The target is the nucleotide exchange factor GrpE from Pseudomonadota.

Target sequence: MAHPINAEVPKFVLNTLNHLYEIERKLALHGDPASIQRNVERIKETFADAQVFYEDPMGQPFNETRADLEASISGESTENLVVTEVIKPIIRIGDRNFSRVAQKGIVVVKTKTQGDAQ

Starting nanobody, numbered sequentially along the chain: EVQLLESGGGEVQPGGSLRLSCAASGFTFSSDPLSWYRQAPGKQREWVSTILGVLFTYYAESVKGRFTISRDNAKNTLYLQMSSLRAEDTAVYYCAKAEIVDEVPTLTFEPAYWGQGTLVTVKP

Modelled complex:
Amino acid sequence: MAHPINAEVPKFVLNTLNHLYEIERKLALHGDPASIQRNVERIKETFADAQVFYEDPMGQPFNETRADLEASISGESTENLVVTEVIKPIIRIGDRNFSRVAQKGIVVVKTKTQGDAQ
Amino acid sequence: EVQLLESGGGEVQPGGSLRLSCAASGFTFSSDPLSWYRQAPGKQREWVSTILGVLFTYYAESVKGRFTISRDNAKNTLYLQMSSLRAEDTAVYYCAKAEIVDEVPTLTFEPAYWGQGTLVTVKP
């Protein structure tokens, strides 16, 4: 019988998308007077046309059914967890409607309380 | 219903080239892993090549540098360009669609649907 096949996304693709994510985060954090986000969007479109893209899980709810995240819990409670820090984004292969995880997002999660809303 | 139909097999001299095609229907062609396998007489079916998306191609060591897998999503067709053919490449070649059984840290897939095969004969 035919054996299962393990396929790895080339490291340079993952590294490039991780760095592009970091650039986008810095633009959002520090402002973008030169409109560099436009260039980031065009690069993201180039990768998406090749069916690979990243997803920012910041602020999303987390529970153990999330197979696309690798989470460290900050604090003592494990109820009502949300992503409060993103170390690496989720990287997916496919399109926005149907995709497969190529890199789990690496995140820190913490209980969302009434006083933590932004 | 998933359907896969291979074509393009035939006889070729050693060192020759052949291009195999696999017409596909009944699934979302552009996002699923697609593979070529081959089975020589009296041997087990063996993996040849896999394409995942449009960027990611993978090859068995025995064919690396000689075979090129590709896909045309507009035509729902998978291809295998074979060159520098050798007698040991003689086999029935099968197109396969895989199903994902594990996604991280390494994408793992198993072939789930098969075509009927096309015979490639490389003369001794």

All structures and binding effects described here come from computation, and only experiments could confirm them.

The first step puts tryptophan in place of Ile100 in the binder's CDR3, and is predicted to be roughly neutral. Both side chains rest against target Arg100, so the larger ring finds no new partner. Binder Val54 gains a backbone hydrogen bond to target Gln51, but the starting design remains the incumbent, the best so far.

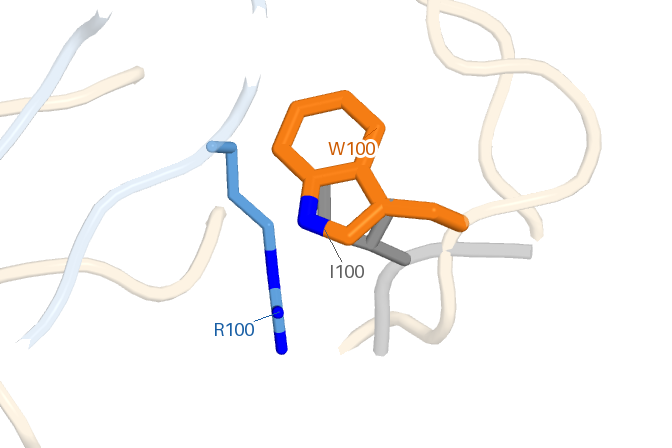
Tryptophan in place of Ile100 beside target Arg100, with the old side chain gray, the new one orange and the target's residues blue. The close-ups each come from a single predicted structure, whose polar contacts are dashed; the text follows the consensus of the predictions, so the two can differ.

Next come leucine in place of Phe29 in CDR1 and threonine in place of Pro105 in CDR3, a pair predicted to be deleterious. Neither original residue touches the target consistently, and the variant cannot be placed reliably, so contacts do not explain the result. Either replacement might disturb the shape of its loop.

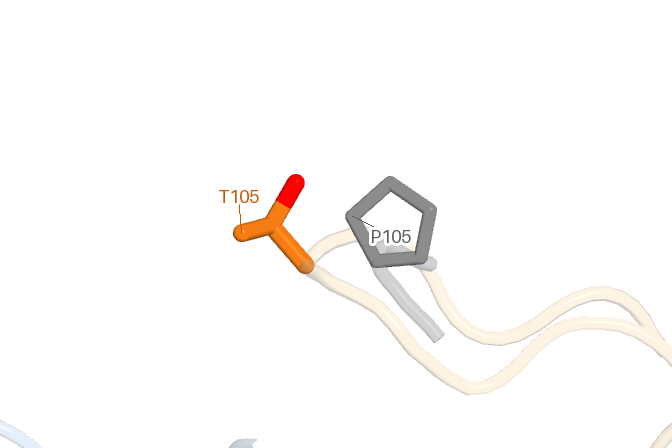
Threonine in place of Pro105, with no target residue near enough to draw.

Phenylalanine in place of Ser31 in CDR1, with asparagine in place of Tyr58 in CDR2, is predicted to be about neutral. Tyr58 lies against target Ala7 and Glu8 and hydrogen-bonds to the Glu8 backbone; in a shifted pose, asparagine bonds to the backbone of target Pro4 instead. Position 31 goes from glancing contact to a backbone hydrogen bond with target Gln51. The shift appears to exchange one set of contacts for a comparable one, and the incumbent stays.

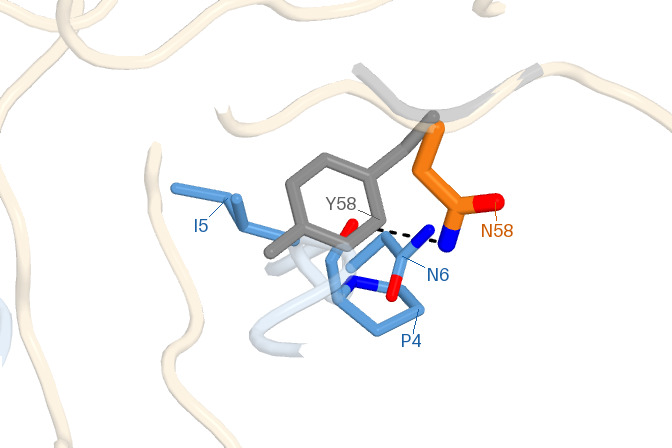
Asparagine in place of Tyr58 near target Pro4, Ile5 and Asn6, with the old binder laid onto the new pose.

For tyrosine in place of Asp32 in CDR1 and serine in place of Val104 in CDR3, the prediction is again neutral. Position 32 trades its salt bridge with target Arg100 for packing against target Phe98. Serine gives up valine's contacts with target Val101, Ala102 and Lys104 for a hydrogen bond to the Lys104 backbone. Gains and losses may cancel, and neither replacement is kept.

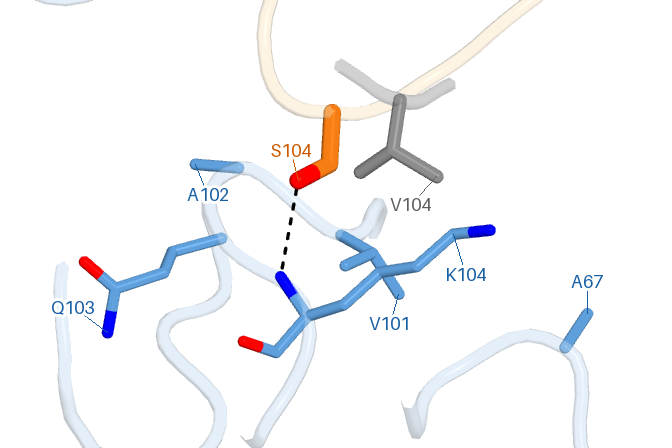
Serine in place of Val104, with target Ala67 and Val101 through Lys104.

Aspartate in place of Glu103 in CDR3 is predicted to make little difference. The glutamate touches target Arg100 and Val101 and hydrogen-bonds to the latter's backbone, whereas the shorter aspartate holds no lasting contact. Those interactions may be worth little, or a new hydrogen bond from binder Ser30 to target Asp95 may compensate.

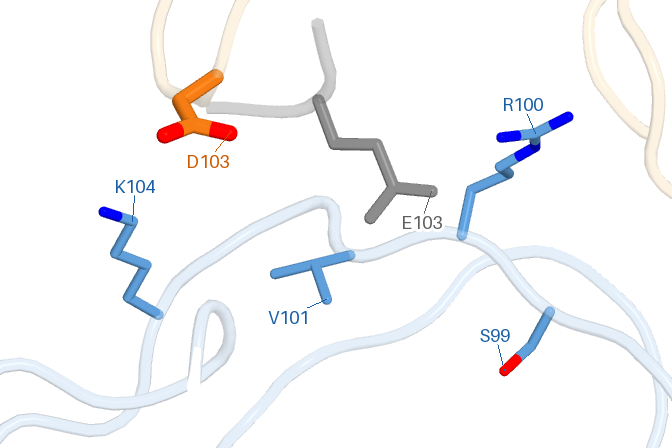
Aspartate in place of Glu103, with target Ser99, Arg100, Val101 and Lys104.

A step combining leucine in place of Thr50 with asparagine in place of Tyr58, both in CDR2, is predicted to be deleterious. Thr50 has no regular partner on the target, and no dependable pose emerges for the variant. The same asparagine was tolerated earlier, which casts suspicion on the bulkier leucine, although losing the tyrosine's contacts may cost more in this pairing.

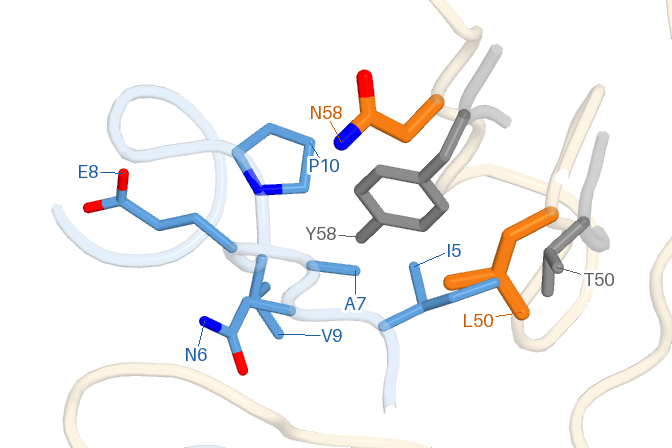
Leucine in place of Thr50 and asparagine in place of Tyr58, beside target Ile5 through Pro10.

Glycine in place of Glu103 and phenylalanine in place of Thr106 are together predicted to be deleterious as well. In the incumbent, these CDR3 residues meet target Arg100 and Val101, and target Asn6, respectively; their new contacts are uncertain. Glycine could loosen the loop or the ring could crowd the target, and this step cannot separate the two.

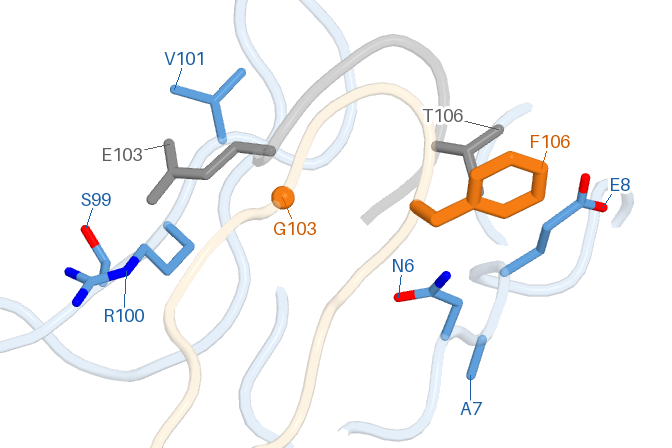
Glycine in place of Glu103 and phenylalanine in place of Thr106, with target Asn6 through Glu8 and Ser99 through Val101.

With glutamine in place of Pro33 in CDR1 and isoleucine in place of Thr108 in CDR3, the predicted effect is strongly deleterious. Thr108 hydrogen-bonds to target Asn6, which an isoleucine side chain cannot do. Pro33 only grazes target Arg100, but its ring may brace the loop. Without a trustworthy pose, either loss remains a plausible cause.

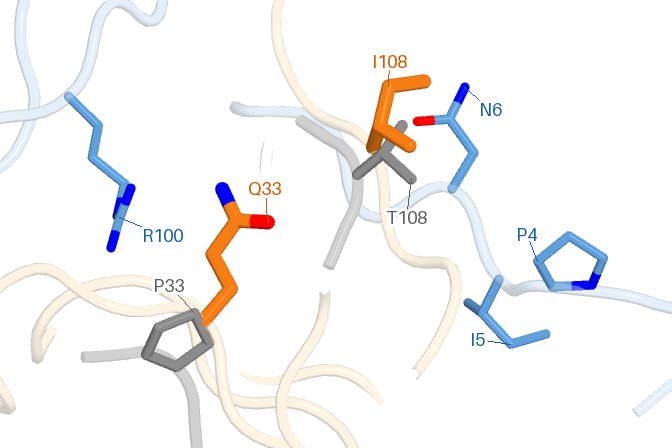
Glutamine in place of Pro33 and isoleucine in place of Thr108, with target Pro4 through Asn6 and Arg100.

Tyrosine in place of Leu55 in CDR2 and methionine in place of Phe109 in CDR3 are predicted to be close to neutral. Tyrosine sits against target Ala50 as leucine does. Methionine loses the ring's contact with target Ala7 but keeps both the packing and the backbone hydrogen bond with target Ile5. Main-chain pairing can survive a change of side chain, which may explain the tolerance.

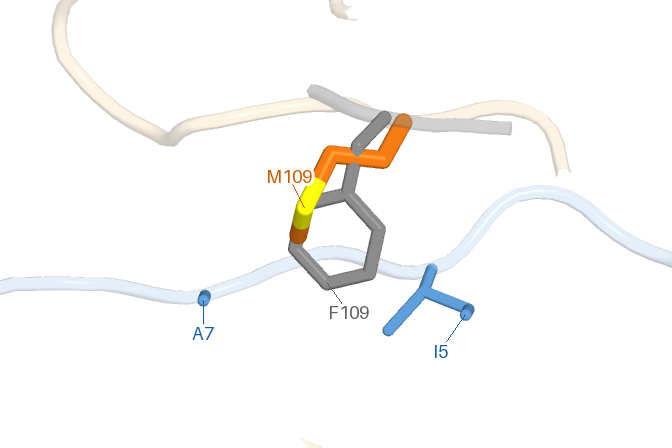
Methionine in place of Phe109, beside target Ile5 and Ala7.

The next step pairs tyrosine in place of Asp32 with tyrosine in place of Leu52 in CDR2, and is predicted to be essentially neutral. The salt bridge to target Arg100 disappears, while Tyr52 keeps leucine's contact with target Ile93 and also reaches Arg100. Twice now that bridge has gone without a clear penalty, suggesting it is dispensable. The starting design is still the incumbent.

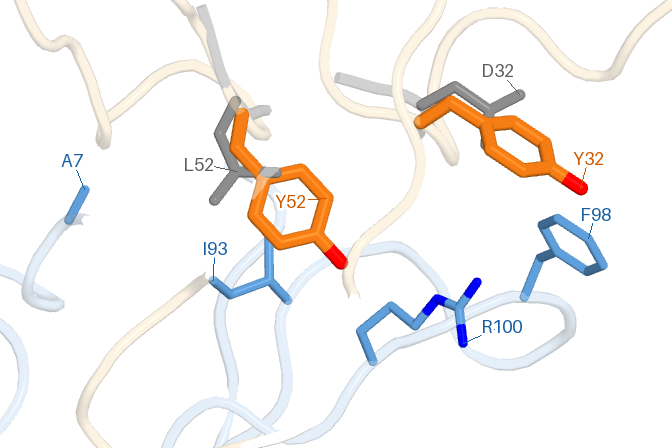
Tyrosines in place of Asp32 and Leu52, with target Ala7, Ile93, Phe98 and Arg100.

Serine in place of Gly53 in CDR2, with valine in place of Ile100, is predicted to be beneficial. Glycine hardly reaches target Gln51, whereas serine lies against it and hydrogen-bonds to the backbone of target Ala50. Valine keeps the contact with target Arg100, and binder Leu55 now meets target Phe47. A small polar residue satisfying a backbone group is an attractive explanation, though neither replacement is tested alone. Both enter the new incumbent.

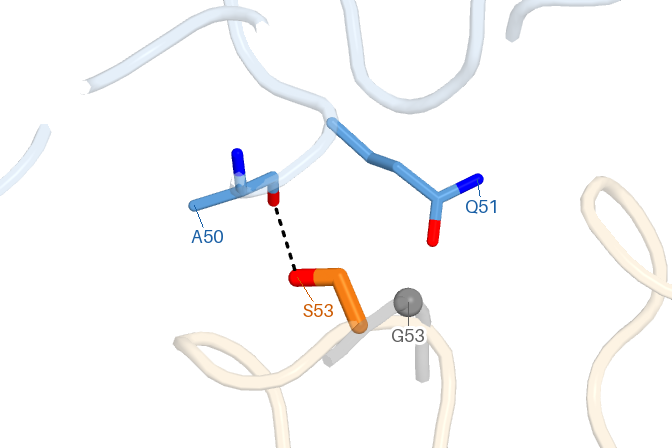
Serine in place of Gly53, beside target Ala50 and Gln51.

On that background, glycine in place of Ser31 and arginine in place of Tyr58 are predicted to be highly deleterious. In the incumbent, Ser31 touches target Phe98 and makes a backbone hydrogen bond to target Arg100, while Tyr58 still engages target Ala7 and Glu8. The variant has no convincing pose. A flexible, charged arginine may be a poor substitute for the flat ring, and glycine may also slacken CDR1.

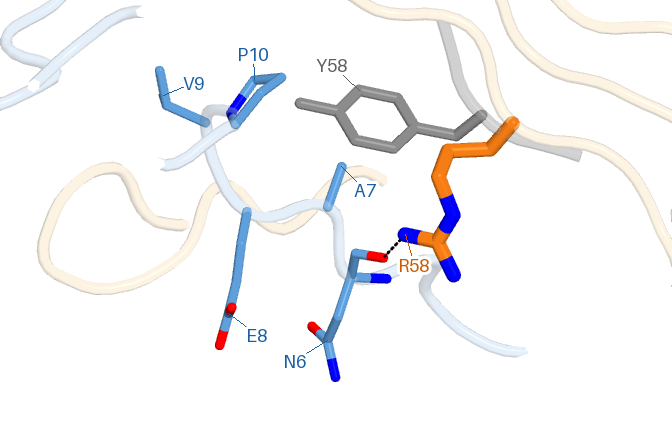
Arginine in place of Tyr58, alongside target Asn6 through Pro10.

Phenylalanine in place of Leu52 comes out approximately neutral in the prediction. Either side chain contacts target Ile93, and gains in CDR3 accompany losses at binder Ser31 and Val54. Taken with the earlier tyrosine, this suggests that position 52 has room for a ring but little need of one. Leucine stays.

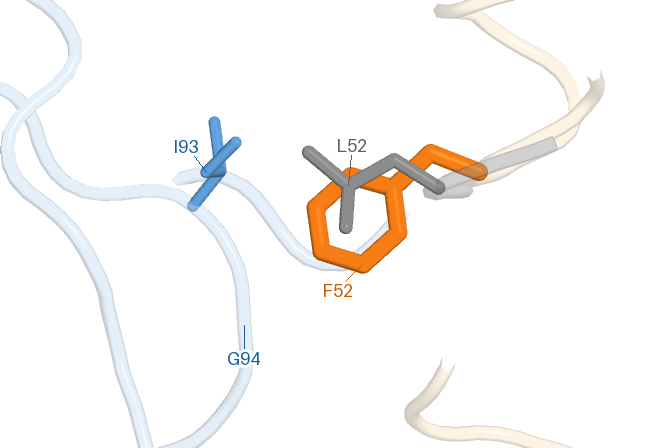
Phenylalanine in place of Leu52, next to target Ile93 and Gly94.

Glycine in place of Val104 is predicted to be beneficial. Valine's packing against target Val101 and Lys104 gives way to a hydrogen bond between the glycine backbone and that of target Val101. Binder Pro105 also pairs with the backbone of target Val9, and binder Thr106 exchanges its packing on target Asn6 and Ala7 for a hydrogen bond to Glu8. Removing the branched side chain probably lets the loop settle where its main chain can bond. This single replacement joins the incumbent.

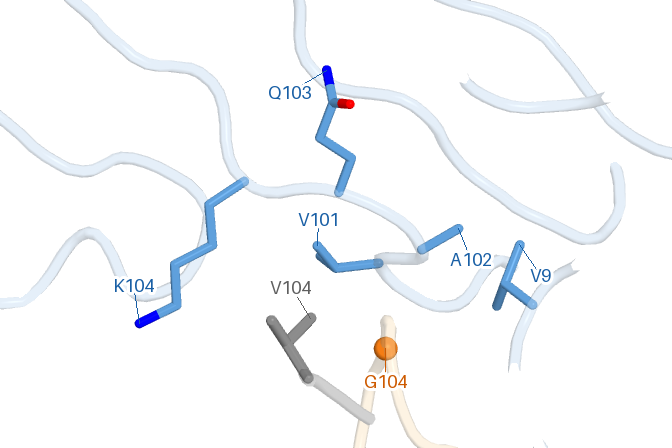
Glycine in place of Val104, with target Val9 and Val101 through Lys104.

For glutamate in place of Phe56 in CDR2, the prediction is severely deleterious. The phenylalanine nestles among target Val9, Pro10, Val52 and Ile93, and the variant cannot be positioned with confidence. The likely reason is that this nonpolar patch loses its cover and is offered a charge that is costly to remove from water.

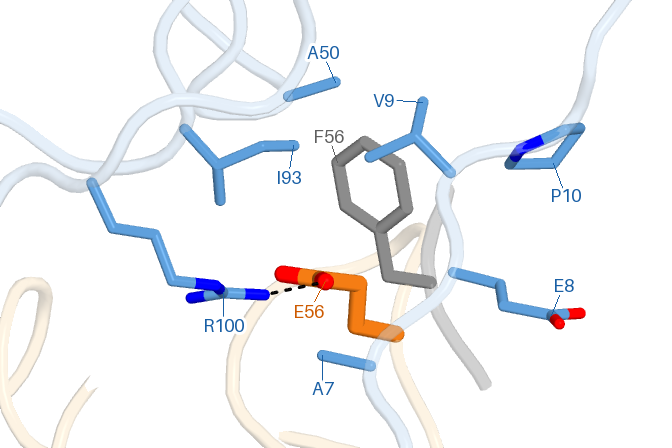
Glutamate in place of Phe56, with target residues including Val9, Pro10 and Ile93.

Tryptophan in place of Tyr58 and arginine in place of Glu103 are jointly predicted to be strongly deleterious. Tryptophan still touches target Ala7 but lacks the hydrogen bond to the Glu8 backbone. Arginine loses the bond to target Val101 and only brushes target Arg100, whose like charge may repel it. The backbone pairing of binder Pro105 with target Val9 also goes, and the blame cannot be assigned to one replacement.

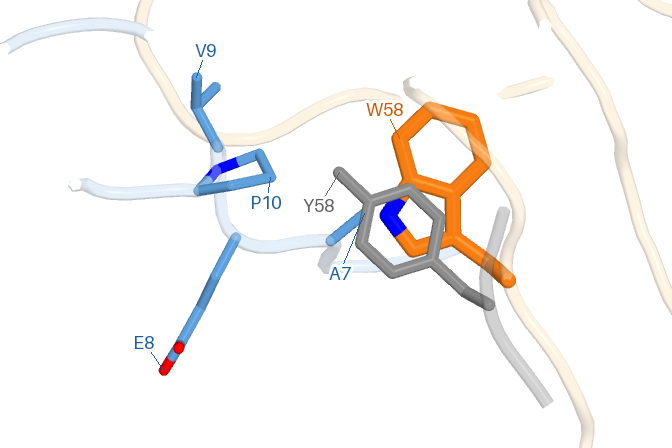
Tryptophan in place of Tyr58, beside target Ala7 through Pro10.

Threonine in place of Val101 and alanine in place of Asp102, both in the binder's CDR3, are predicted to be beneficial. Neither old residue has a stable contact; now alanine rests against target Arg100 and threonine skims it. Binder Val100 gains a backbone hydrogen bond to that arginine, which loses its bonds to binder Ser31 and Asp32, while binder Leu52 moves from target Ile93 to Gln51. The benefit may come from CDR3 taking over the arginine from CDR1. Both replacements are kept.

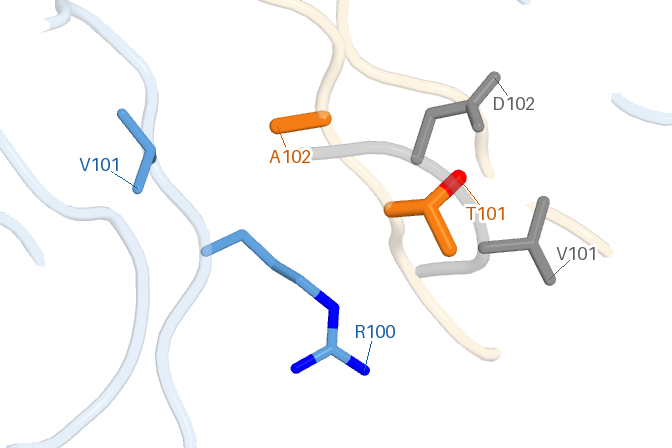
Threonine in place of Val101 and alanine in place of Asp102 near target Arg100 and Val101, with the old binder laid onto the new pose.

This incumbent is the best design overall, carrying Ser53, Val100, Thr101, Ala102 and Gly104. Together they are predicted to be strongly beneficial relative to the start, although confidence in the modelled interface is moderate.

Final sequence: EVQLLESGGGEVQPGGSLRLSCAASGFTFSSDPLSWYRQAPGKQREWVSTILSVLFTYYAESVKGRFTISRDNAKNTLYLQMSSLRAEDTAVYYCAKAEVTAEGPTLTFEPAYWGQGTLVTVKP

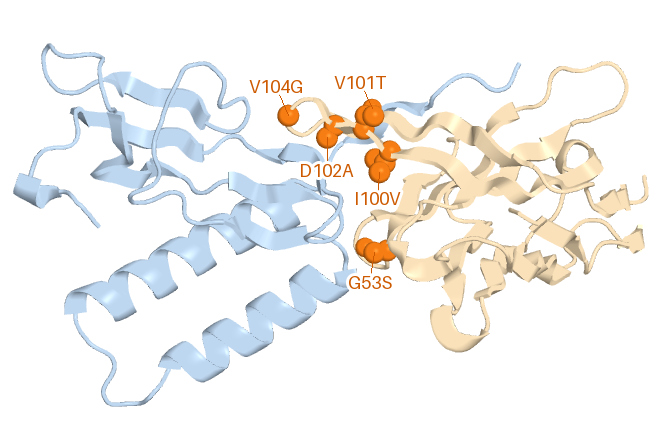
The final complex, with the target pale blue, the binder pale orange and side chains that differ from the start as orange spheres.

The predictions favor a binder that follows the target's N-terminal stretch backbone to backbone, with binder Pro105, Leu107 and Phe109 pairing with target Val9, Ala7 and Ile5. Small hydroxyl-bearing residues at binder positions 106 and 108 add hydrogen bonds to target Glu8 and Asn6, and framework aromatics cover target Ala2 and Ile5. In CDR2, they favor a hydrophobic ring at 56 for the patch around target Val9 and Ile93, a sizeable uncharged residue at 55, serine at 53 and probably tyrosine at 58. In CDR3, glycine at 104 has the clearest support, with compact, uncharged residues at 100 to 102 beside target Arg100.

Above all, the predictions argue against a negative charge at binder position 56. Arginine or tryptophan at 58, arginine at 103, larger nonpolar residues at 106 or 108, and loss of Pro33 or Pro105 also look risky, though each is seen only alongside another replacement. Extra bulk at 52 or 100 brings no predicted gain, and this target appears to reward a close backbone fit more than larger side chains.